Biochemist: The binder covers a helical surface on a coiled coil domain-containing protein from Desulfofustis glycolicus, where charged side chains mingle with greasy ones.

The target sequence is: MSMKDAYQQKIEAQLDEWKAEIEKMKARAKDADADGQLEYYKQIDELRMKQEAAREKLSELKRAGEDAWEDLKSGMELAWDSLGDAMKSARSRFK

The starting antibody Fv is: VH: EVQLVESGGGLVQPGGSLRLSCAASGFTLETFGIHWVRQAPGKGLEWVASIYLFYDITYYADSVKGRFTISADTSKNTAYLQMNSLRAEDTAVYYCARGSVLLPLDYWGQGTLVTVSS VL: DIQMTQSPSSLSASVGDRVTITCRASQSIKNDLAWYQQKPGKAPKLLIYSASTLQSGVPSRFSGSRSGTDFTLTISSLQPEDFATYYCQQSRGLPVTFGQGTKVEIK

Predicted structure:
């Protein structure tokens, strides 16, 4: 297993965990009234858009050869840090 | 590539019905919301209805509530606008567009013309 | 309902001019404001979202700003392809509402 493959598997596993957290946030938002639900859905959509951006970067990295993947790795890590920070912030708002 | 294609417009008498389709490609309807926005000839844009399958919700403008129904078929990746009890003021080009609660309407179809006239 | 009052309703300008279009919201919408460009016979195209964020692929001569409930779209140096109608849109509350549009014409 290459270091590229190990990195990809780690990223995919964490994206799946954050997807599950987002589903929990959606379930909690269902208990809000109509105006509160809309505000929660807007916040969840911020996370979902960052998750899609991270998935796009991962897709680029998967297509890259060994000589190009290190250049793409730094872009993936920027998207990653942004999503991680947003997920941390969101946990406090939804508990 | 993200694309949206509307169909089903045409000429209809007042009180009649039409069903518009919005075929989506390059994304899934479970990921993004679909919105219908209309534009009467020579006029501005008016939001009509939205569906967000991820949240299992729909919203309608007051002017169409009770007469129009937005729906989606995920197996065909297509959204629909069922328009009943049509009135002359419903005459417009109907656009479908992709968006979410936070993101504005980032991709639009070409539009389909609905004319309600005697 | 949140009303969006757009001004001017039309303007004439020359290539190279700086063009400013404004929208006023009837109540606070924070940064939940987008700008669209529409050419005759075409669908609207997203230019700016979140008041000031440029959509991918949109030229940098377009910019957006906010001061309270007043929002501004600026075209720093008008190009031939910029003659169009521009709309603002809020997505803060339901119903979603648009400004009435500003037509930018050749002088």
């Amino acid at each position: 297993m290459s270091m590229k493959d190990a990195y990809q598997q780690k990223i995919e596993a964490q994206l799946d965990e954050w997807k599950a957290e987002i589903e929990k946030m959606k379930a909690r938002a269902k208990d809000a009234d109509a105006d509160g639900q809309l505000e929660y859905y807007k916040q969840i959509d911020e996370l979902r858009m960052k998750q899609e951006a991270a998935r796009e970067k991962l897709s680029e990295l998967k297509r890259a050869g060994e000589d190009a993947w290190e250049d793409l790795k730094s872009g993936m890590e920027l998207a990653w840090d942004s999503l991680g920070d947003a997920m941390k912030s969101a946990r406090s708002r939804f508990k | 590539e993200v694309q949206l294609v509307e169909s089903g417009g045409g000429l209809v008498q007042p009180g009649g019905s039409l069903r518009l389709s919005c075929a989506a490609s390059g994304f899934t309807l479970e990921t993004f919301g679909i919105h219908w926005v209309r534009q009467a000839p020579g006029k501005g844009l008016e939001w009509v209805a939205s569906i967000y399958l991820f949240y299992d919700i729909t919203y309608y403008a007051d002017s169409v509530k009770g007469r129009f129904t937005i729906s989606a078929d995920t197996s065909k990746n297509t959204a629909y606008l069922q328009m009943n009890s049509l009135r002359a003021e419903d005459t417009a080009v109907y656009y479908c567009a992709r968006g979410s609660v936070l993101l504005p309407l980032d991709y639009w179809g070409q539009g389909t013309l609905v004319t309600v006239s005697s | 309902d949140i009303q969006m009052t757009q001004s001017p309703s039309s303007l004439s300008a020359s290539v190279g001019d700086r063009v400013t279009i404004t929208c006023r919201a009837s109540q606070s919408i924070k940064n939940d404001l987008a700008w669209y460009q529409q050419k005759p016979g075409k669908a609207p195209k997203l230019l700016i979202y979140s008041a000031s964020t440029l959509q991918s692929g949109v030229p940098s001569r377009f910019s957006g700003s906010r001061s309270g409930t007043d929002f501004t779209l600026t075209i720093s140096s008008l190009q031939p392809e910029d003659f169009a109608t521009y709309y603002c849109q809020q997505s803060r509350g339901l119903p979603v509402t648009f400004g009435q549009g500003t037509k930018v014409e050749i002088k």

How does it sit there?

Structural biologist: Numbering sequentially along each chain, rather than by an antibody scheme, heavy F54 and Y55 lie among target E23, K26, Y41, I44, D45 and R48. Heavy CDR-H3 meets target Y41, K42 and D45, while light D32 and R92 form salt bridges with target K42 and E39, respectively. All structures and binding effects here are computed, and only experiments could confirm them.

Biochemist: What does heavy L102S do in CDR-H3?

Structural biologist: It scores level with the parent, the best design so far, and is not kept. Leucine only grazes target K42, whereas serine rests against it. Losing the greasy side chain costs nothing apparent, so it probably contributes little in this setting.

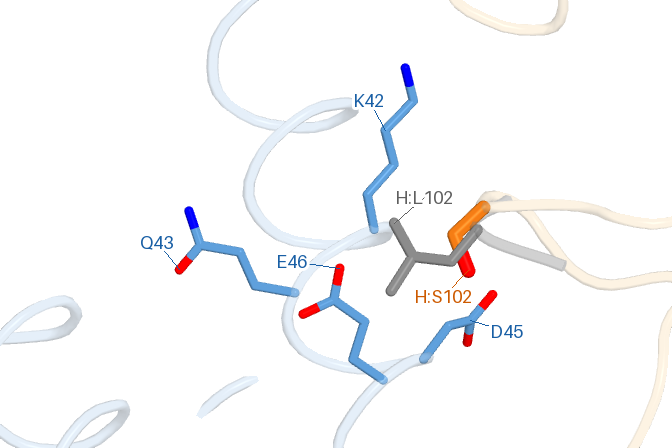
Heavy L102S near target K42, Q43, D45 and E46, with the old side chain gray, the new one orange and target residues blue. The close-ups each come from a single predicted structure, whose polar contacts are dashed; the description keeps to bonds found in a majority of the models.

Biochemist: And a larger residue there, heavy L102Y?

Structural biologist: Again there is no predicted change. Tyrosine also lies against target K42, closer than leucine does. With small and large side chains equally acceptable, the position seems tolerant, and leucine stays.

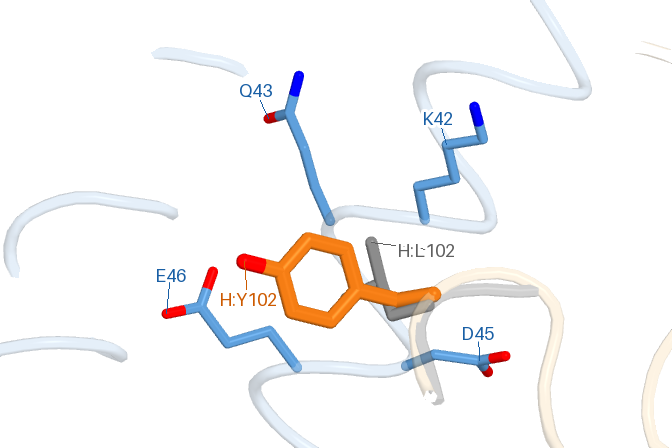
Heavy L102Y beside target K42, Q43, D45 and E46.

Biochemist: What about heavy F32M, in CDR-H1?

Structural biologist: This candidate ties with the parent and is set aside. Phenylalanine leans on target M49, while the flexible methionine finds no lasting partner on the target. That hydrophobic contact therefore looks dispensable.

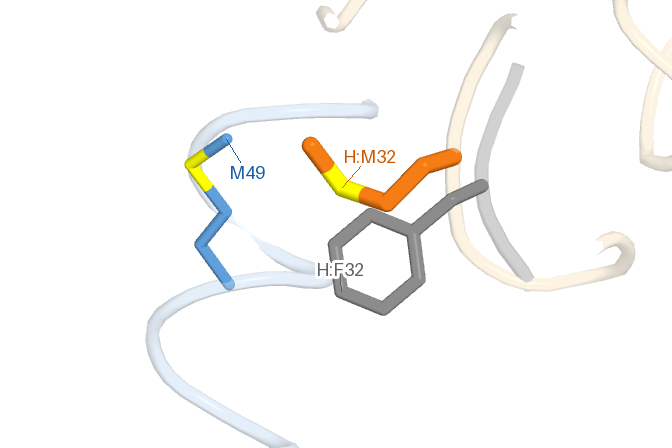
Heavy F32M with target M49.

Biochemist: How does heavy F54V fare in CDR-H2?

Structural biologist: It scores below the parent, so phenylalanine remains. The ring lies against target E23, K26 and R48. Valine keeps the backbone hydrogen bond to K26 and the contact with R48, but no longer packs against E23 or K26. Nearby, heavy Y55 trades its hydrogen bond to the target Y41 backbone for one to R48, and heavy S100 leaves target D45. Valine is probably too short to cover the hydrocarbon stems of these charged residues.

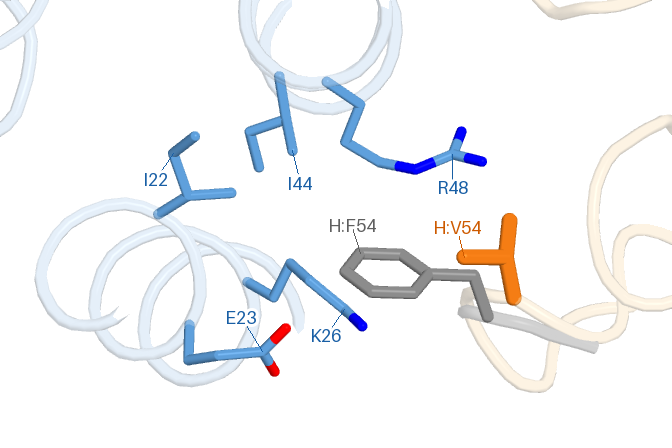
Heavy F54V among target I22, E23, K26, I44 and R48.

Biochemist: Back in CDR-H3, what comes of heavy L103I?

Structural biologist: The prediction is essentially unchanged. Leucine has no persistent target contact; isoleucine reaches target M49, and heavy V101 settles against target D45. The added contacts bring no evident benefit, and the substitution is dropped.

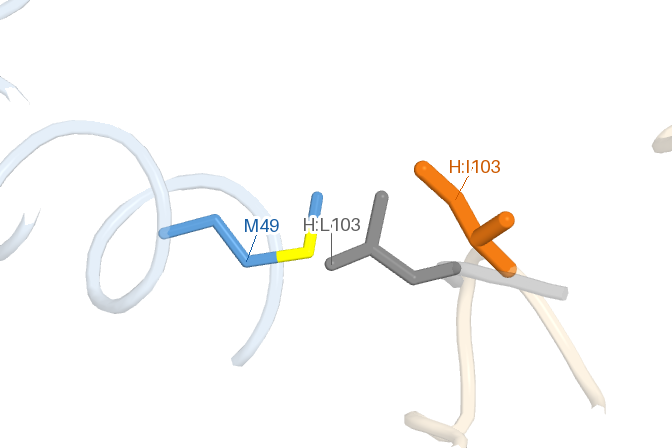
Heavy L103I with target M49.

Biochemist: What happens with heavy F32L/I57F together?

Structural biologist: The pair scores alongside the parent and is not adopted. Leucine at heavy 32 gives up target M49 and merely brushes R48. In CDR-H2, phenylalanine at heavy 57 sits against target Y41, as isoleucine does, and heavy V101 gains contact with target D45. Both substitutions may be harmless, or their effects may cancel.

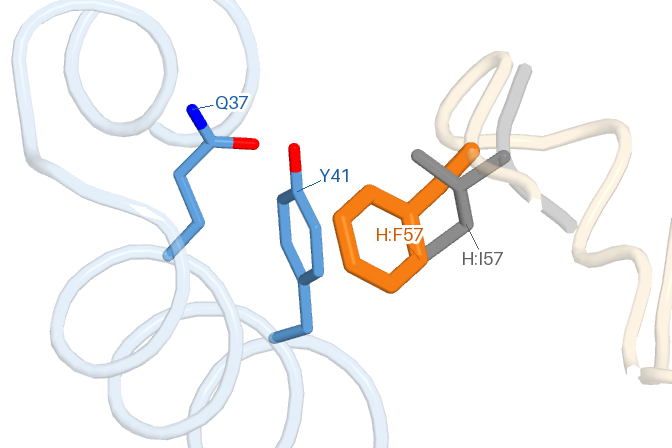
Heavy I57F near target Q37 and Y41.

Biochemist: On the other chain, what does light S91V do?

Structural biologist: It gives neither a predicted gain nor a loss, so serine stays. This CDR-L3 residue has a backbone hydrogen bond to target K42, which fades to a marginal contact with valine, while heavy V101 again picks up target D45. The bond may matter little because light D32 still pairs with that lysine.

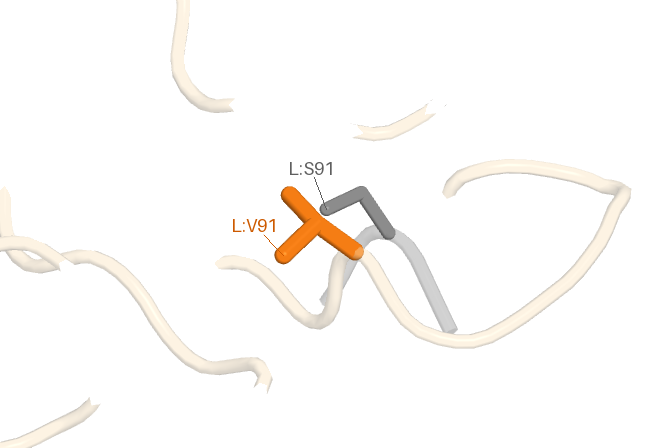
Light S91V, with no target residue close enough to be drawn.

Biochemist: And heavy F54L/Y55S, both in CDR-H2?

Structural biologist: That is a large predicted loss, and neither is kept. In the parent, heavy F54 covers target E23, K26 and R48. Heavy Y55 nestles among target K26, Y41, I44 and D45, hydrogen bonding to D45 and the Y41 backbone. Without the rings, the antibody has no reliably predicted placement, so I cannot describe new contacts or divide the blame.

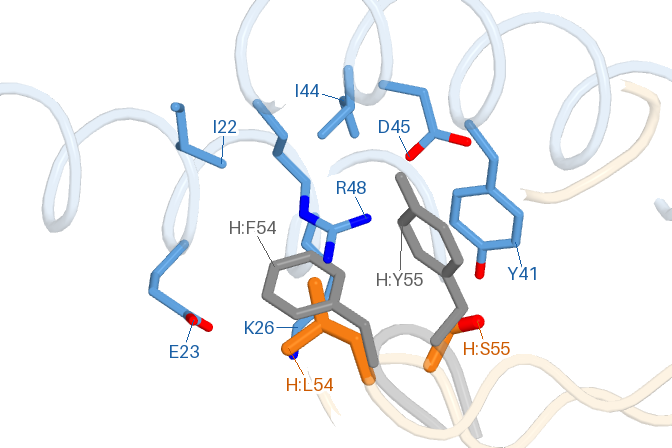
Heavy F54L/Y55S laid onto the parent's pose, with target I22, E23, K26, Y41, I44, D45 and R48.

Biochemist: What about heavy F54Y?

Structural biologist: It scores above the parent and takes its place. Tyrosine preserves the packing against target K26 and R48 and the backbone hydrogen bond to K26, and adds a hydrogen bond to target E23. The likely advantage is a hydroxyl that can engage the carboxylate while the ring keeps the coverage that valine lacks.

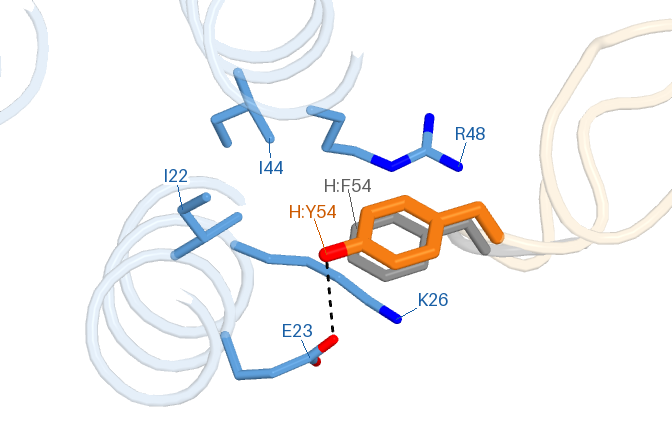
Heavy F54Y among target I22, E23, K26, I44 and R48.

Biochemist: On that parent, how does heavy Y55I do?

Structural biologist: It falls far below, and no trustworthy binding arrangement emerges. Isoleucine is hydrophobic, but lacks the flat ring that fits among target K26, Y41 and I44, and its side chain cannot hydrogen bond to D45 or the Y41 backbone. This single substitution suggests that heavy Y55 is an anchor, and it stays.

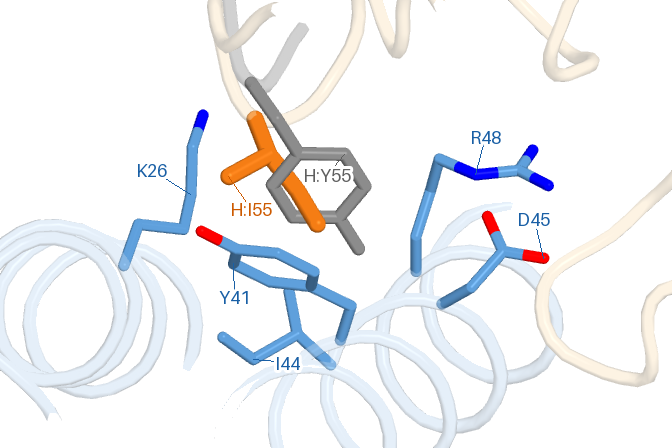
Heavy Y55I with target K26, Y41, I44, D45 and R48.

Biochemist: What does heavy S100L bring to CDR-H3?

Structural biologist: A predicted gain, making heavy F54Y/S100L the parent. Serine touches only target D45, while leucine keeps that contact and extends to target M49. Covering the greasy methionine plausibly explains the benefit, although reaching it from heavy 103 makes no difference, so the precise fit may matter.

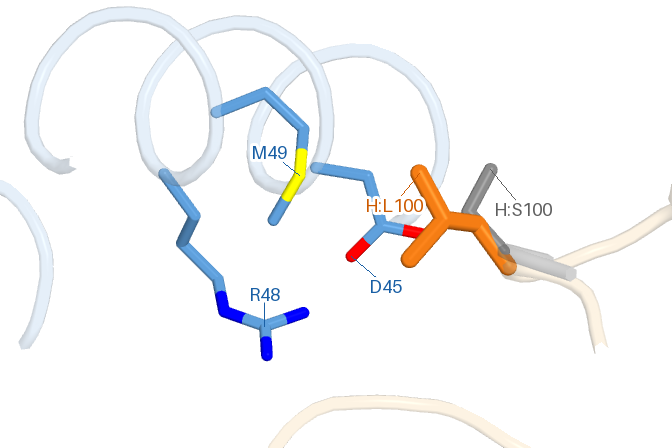
Heavy S100L beside target D45, R48 and M49.

Biochemist: And next door, heavy V101H?

Structural biologist: This candidate scores below the parent and is not retained. Valine lies against target Y41 and D45, with a backbone hydrogen bond to D45. Histidine touches the same residues but loses that bond. Perhaps the bulkier ring cannot settle into the loop as it stands without displacing the backbone.

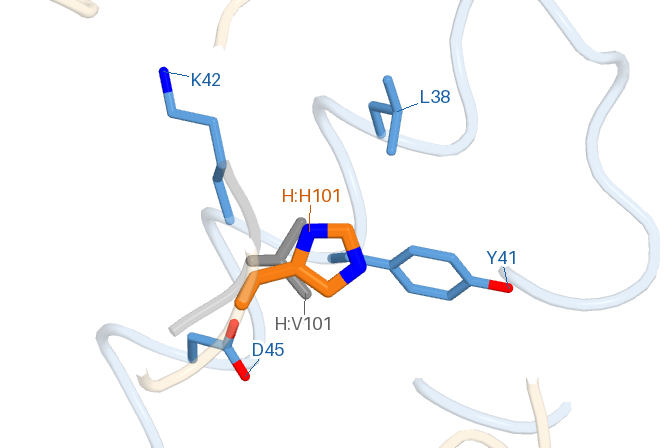
Heavy V101H with target L38, Y41, K42 and D45.

Biochemist: How about light L94F, in CDR-L3?

Structural biologist: The outcome is a draw, so leucine remains. Either side chain rests on target L38, though with phenylalanine the backbone hydrogen bond from light S91 to target K42 disappears. A bigger hydrophobic group seems to offer no net advantage here.

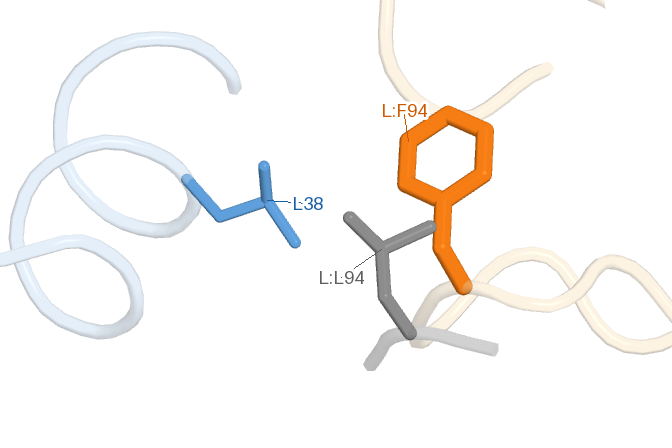
Light L94F with target L38.

Biochemist: What follows from heavy Y55S/L100F?

Structural biologist: A large predicted loss leaves the parent in place. Serine removes the ring and hydroxyl reach that engage target Y41, I44 and D45, while phenylalanine replaces the leucine lying on D45 and M49. The complex is too uncertain to read new contacts. I suspect the missing tyrosine, given heavy Y55I, but the effect of heavy L100F alone is unknown.

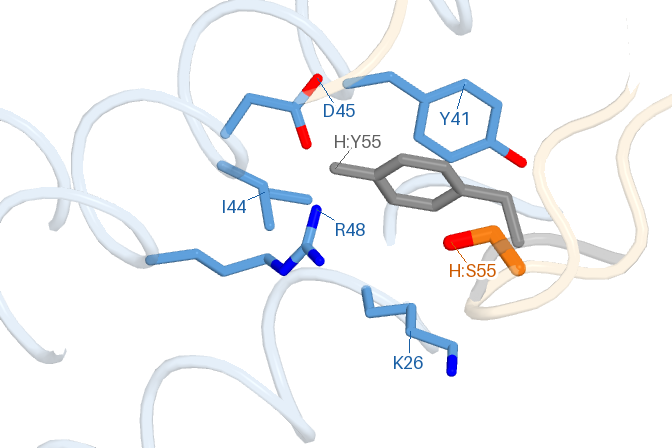
Heavy Y55S laid onto the parent's pose, with target K26, Y41, I44, D45 and R48.

Biochemist: What does heavy Y54Q do?

Structural biologist: It scores below the parent, which keeps its tyrosine. Glutamine retains the backbone hydrogen bond to target K26 and contact with R48, but loses the hydrogen bond to E23 and the packing on E23 and K26. Heavy V101 gains contact with target K42, without making up the difference. As with valine, the missing ring is the likely problem, and polarity alone does not replace it.

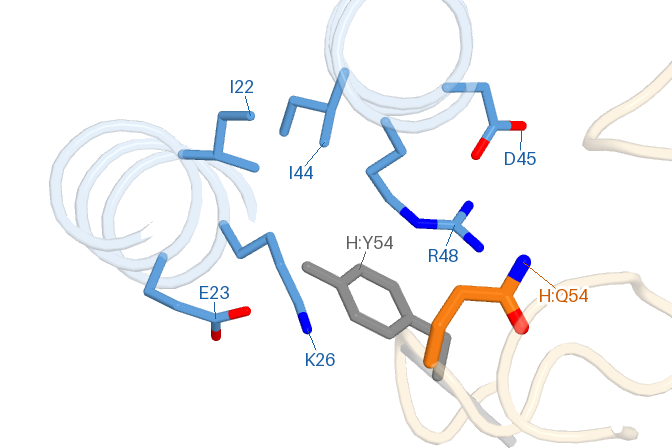
Heavy Y54Q among target I22, E23, K26, I44, D45 and R48.

Biochemist: And heavy Y55I, now that the parent carries heavy S100L?

Structural biologist: Once more it scores far below the parent and is discarded, with no dependable placement on the target. The added contact with target M49 apparently cannot compensate for the tyrosine's packing and its hydrogen bonds to target Y41 and D45.

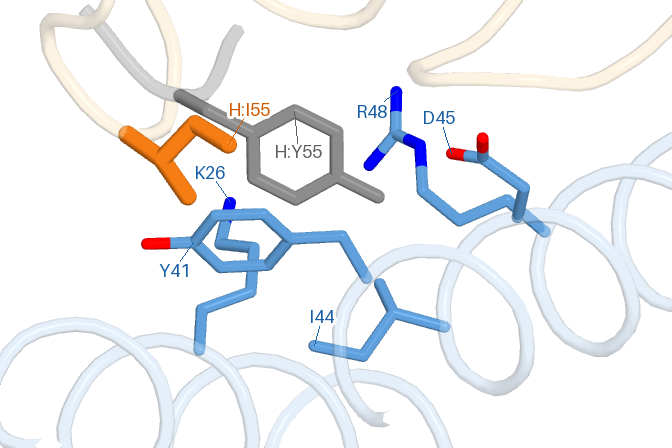
Heavy Y55I near target K26, Y41, I44, D45 and R48.

Biochemist: What about combining heavy V101H/L102S?

Structural biologist: Together they give a predicted gain, and both are kept. In the parent, heavy V101 packs against target Y41 and D45, and heavy L102 against L38 and K42. Now histidine spans target L38, Y41 and K42, keeps the backbone hydrogen bond to D45 and adds a side-chain one. Serine touches only K42, and heavy E30 gains a backbone hydrogen bond to target R48.

Histidine alone is a predicted loss, and serine alone is neutral in the starting design, so the benefit appears cooperative. The smaller neighbor may give histidine room to take over target L38 and orient toward D45.

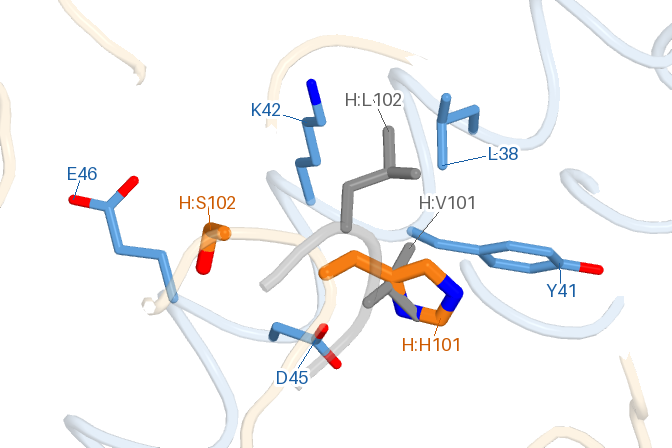
Heavy V101H/L102S with target L38, Y41, K42, D45 and E46.

Biochemist: Which design comes out best overall?

Structural biologist: Heavy F54Y/S100L/V101H/L102S, with the light chain unchanged. It scores far above the start, although its predicted interface is only moderately confident.

Its sequence is: VH: EVQLVESGGGLVQPGGSLRLSCAASGFTLETFGIHWVRQAPGKGLEWVASIYLYYDITYYADSVKGRFTISADTSKNTAYLQMNSLRAEDTAVYYCARGLHSLPLDYWGQGTLVTVSS VL: DIQMTQSPSSLSASVGDRVTITCRASQSIKNDLAWYQQKPGKAPKLLIYSASTLQSGVPSRFSGSRSGTDFTLTISSLQPEDFATYYCQQSRGLPVTFGQGTKVEIK

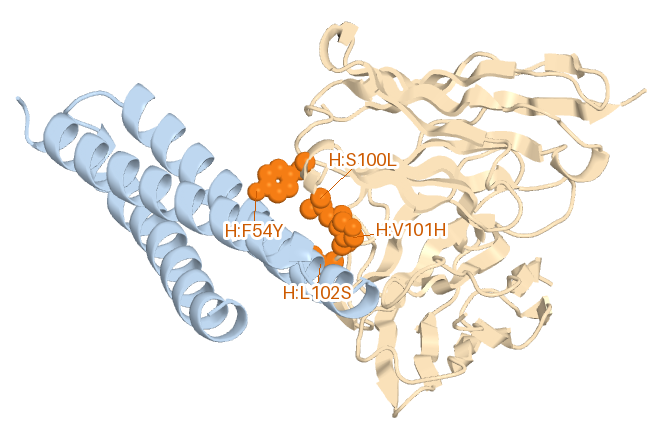
The whole final complex, with the target pale blue, the binder pale orange and side chains that differ from the start as orange spheres.

Biochemist: So what does this target want from a binder?

Structural biologist: The predictions favor neighboring tyrosines in CDR-H2. Heavy Y55 fits among target K26, Y41, I44 and D45, combining packing with hydrogen bonds, while heavy Y54 covers K26 and R48 and bonds to E23. In CDR-H3, they favor leucine at heavy 100 to reach target M49, and histidine at heavy 101 to engage D45, provided it comes with serine at heavy 102.

Light D32 and R92 supply complementary charges for target K42 and E39, though their importance is untested. Heavy 32, 57 and 103 and light 91 and 94 appear tolerant of the substitutions tried. Avoid giving up the ring at heavy 54, placing histidine at heavy 101 beside leucine at 102 and, above all, replacing heavy Y55.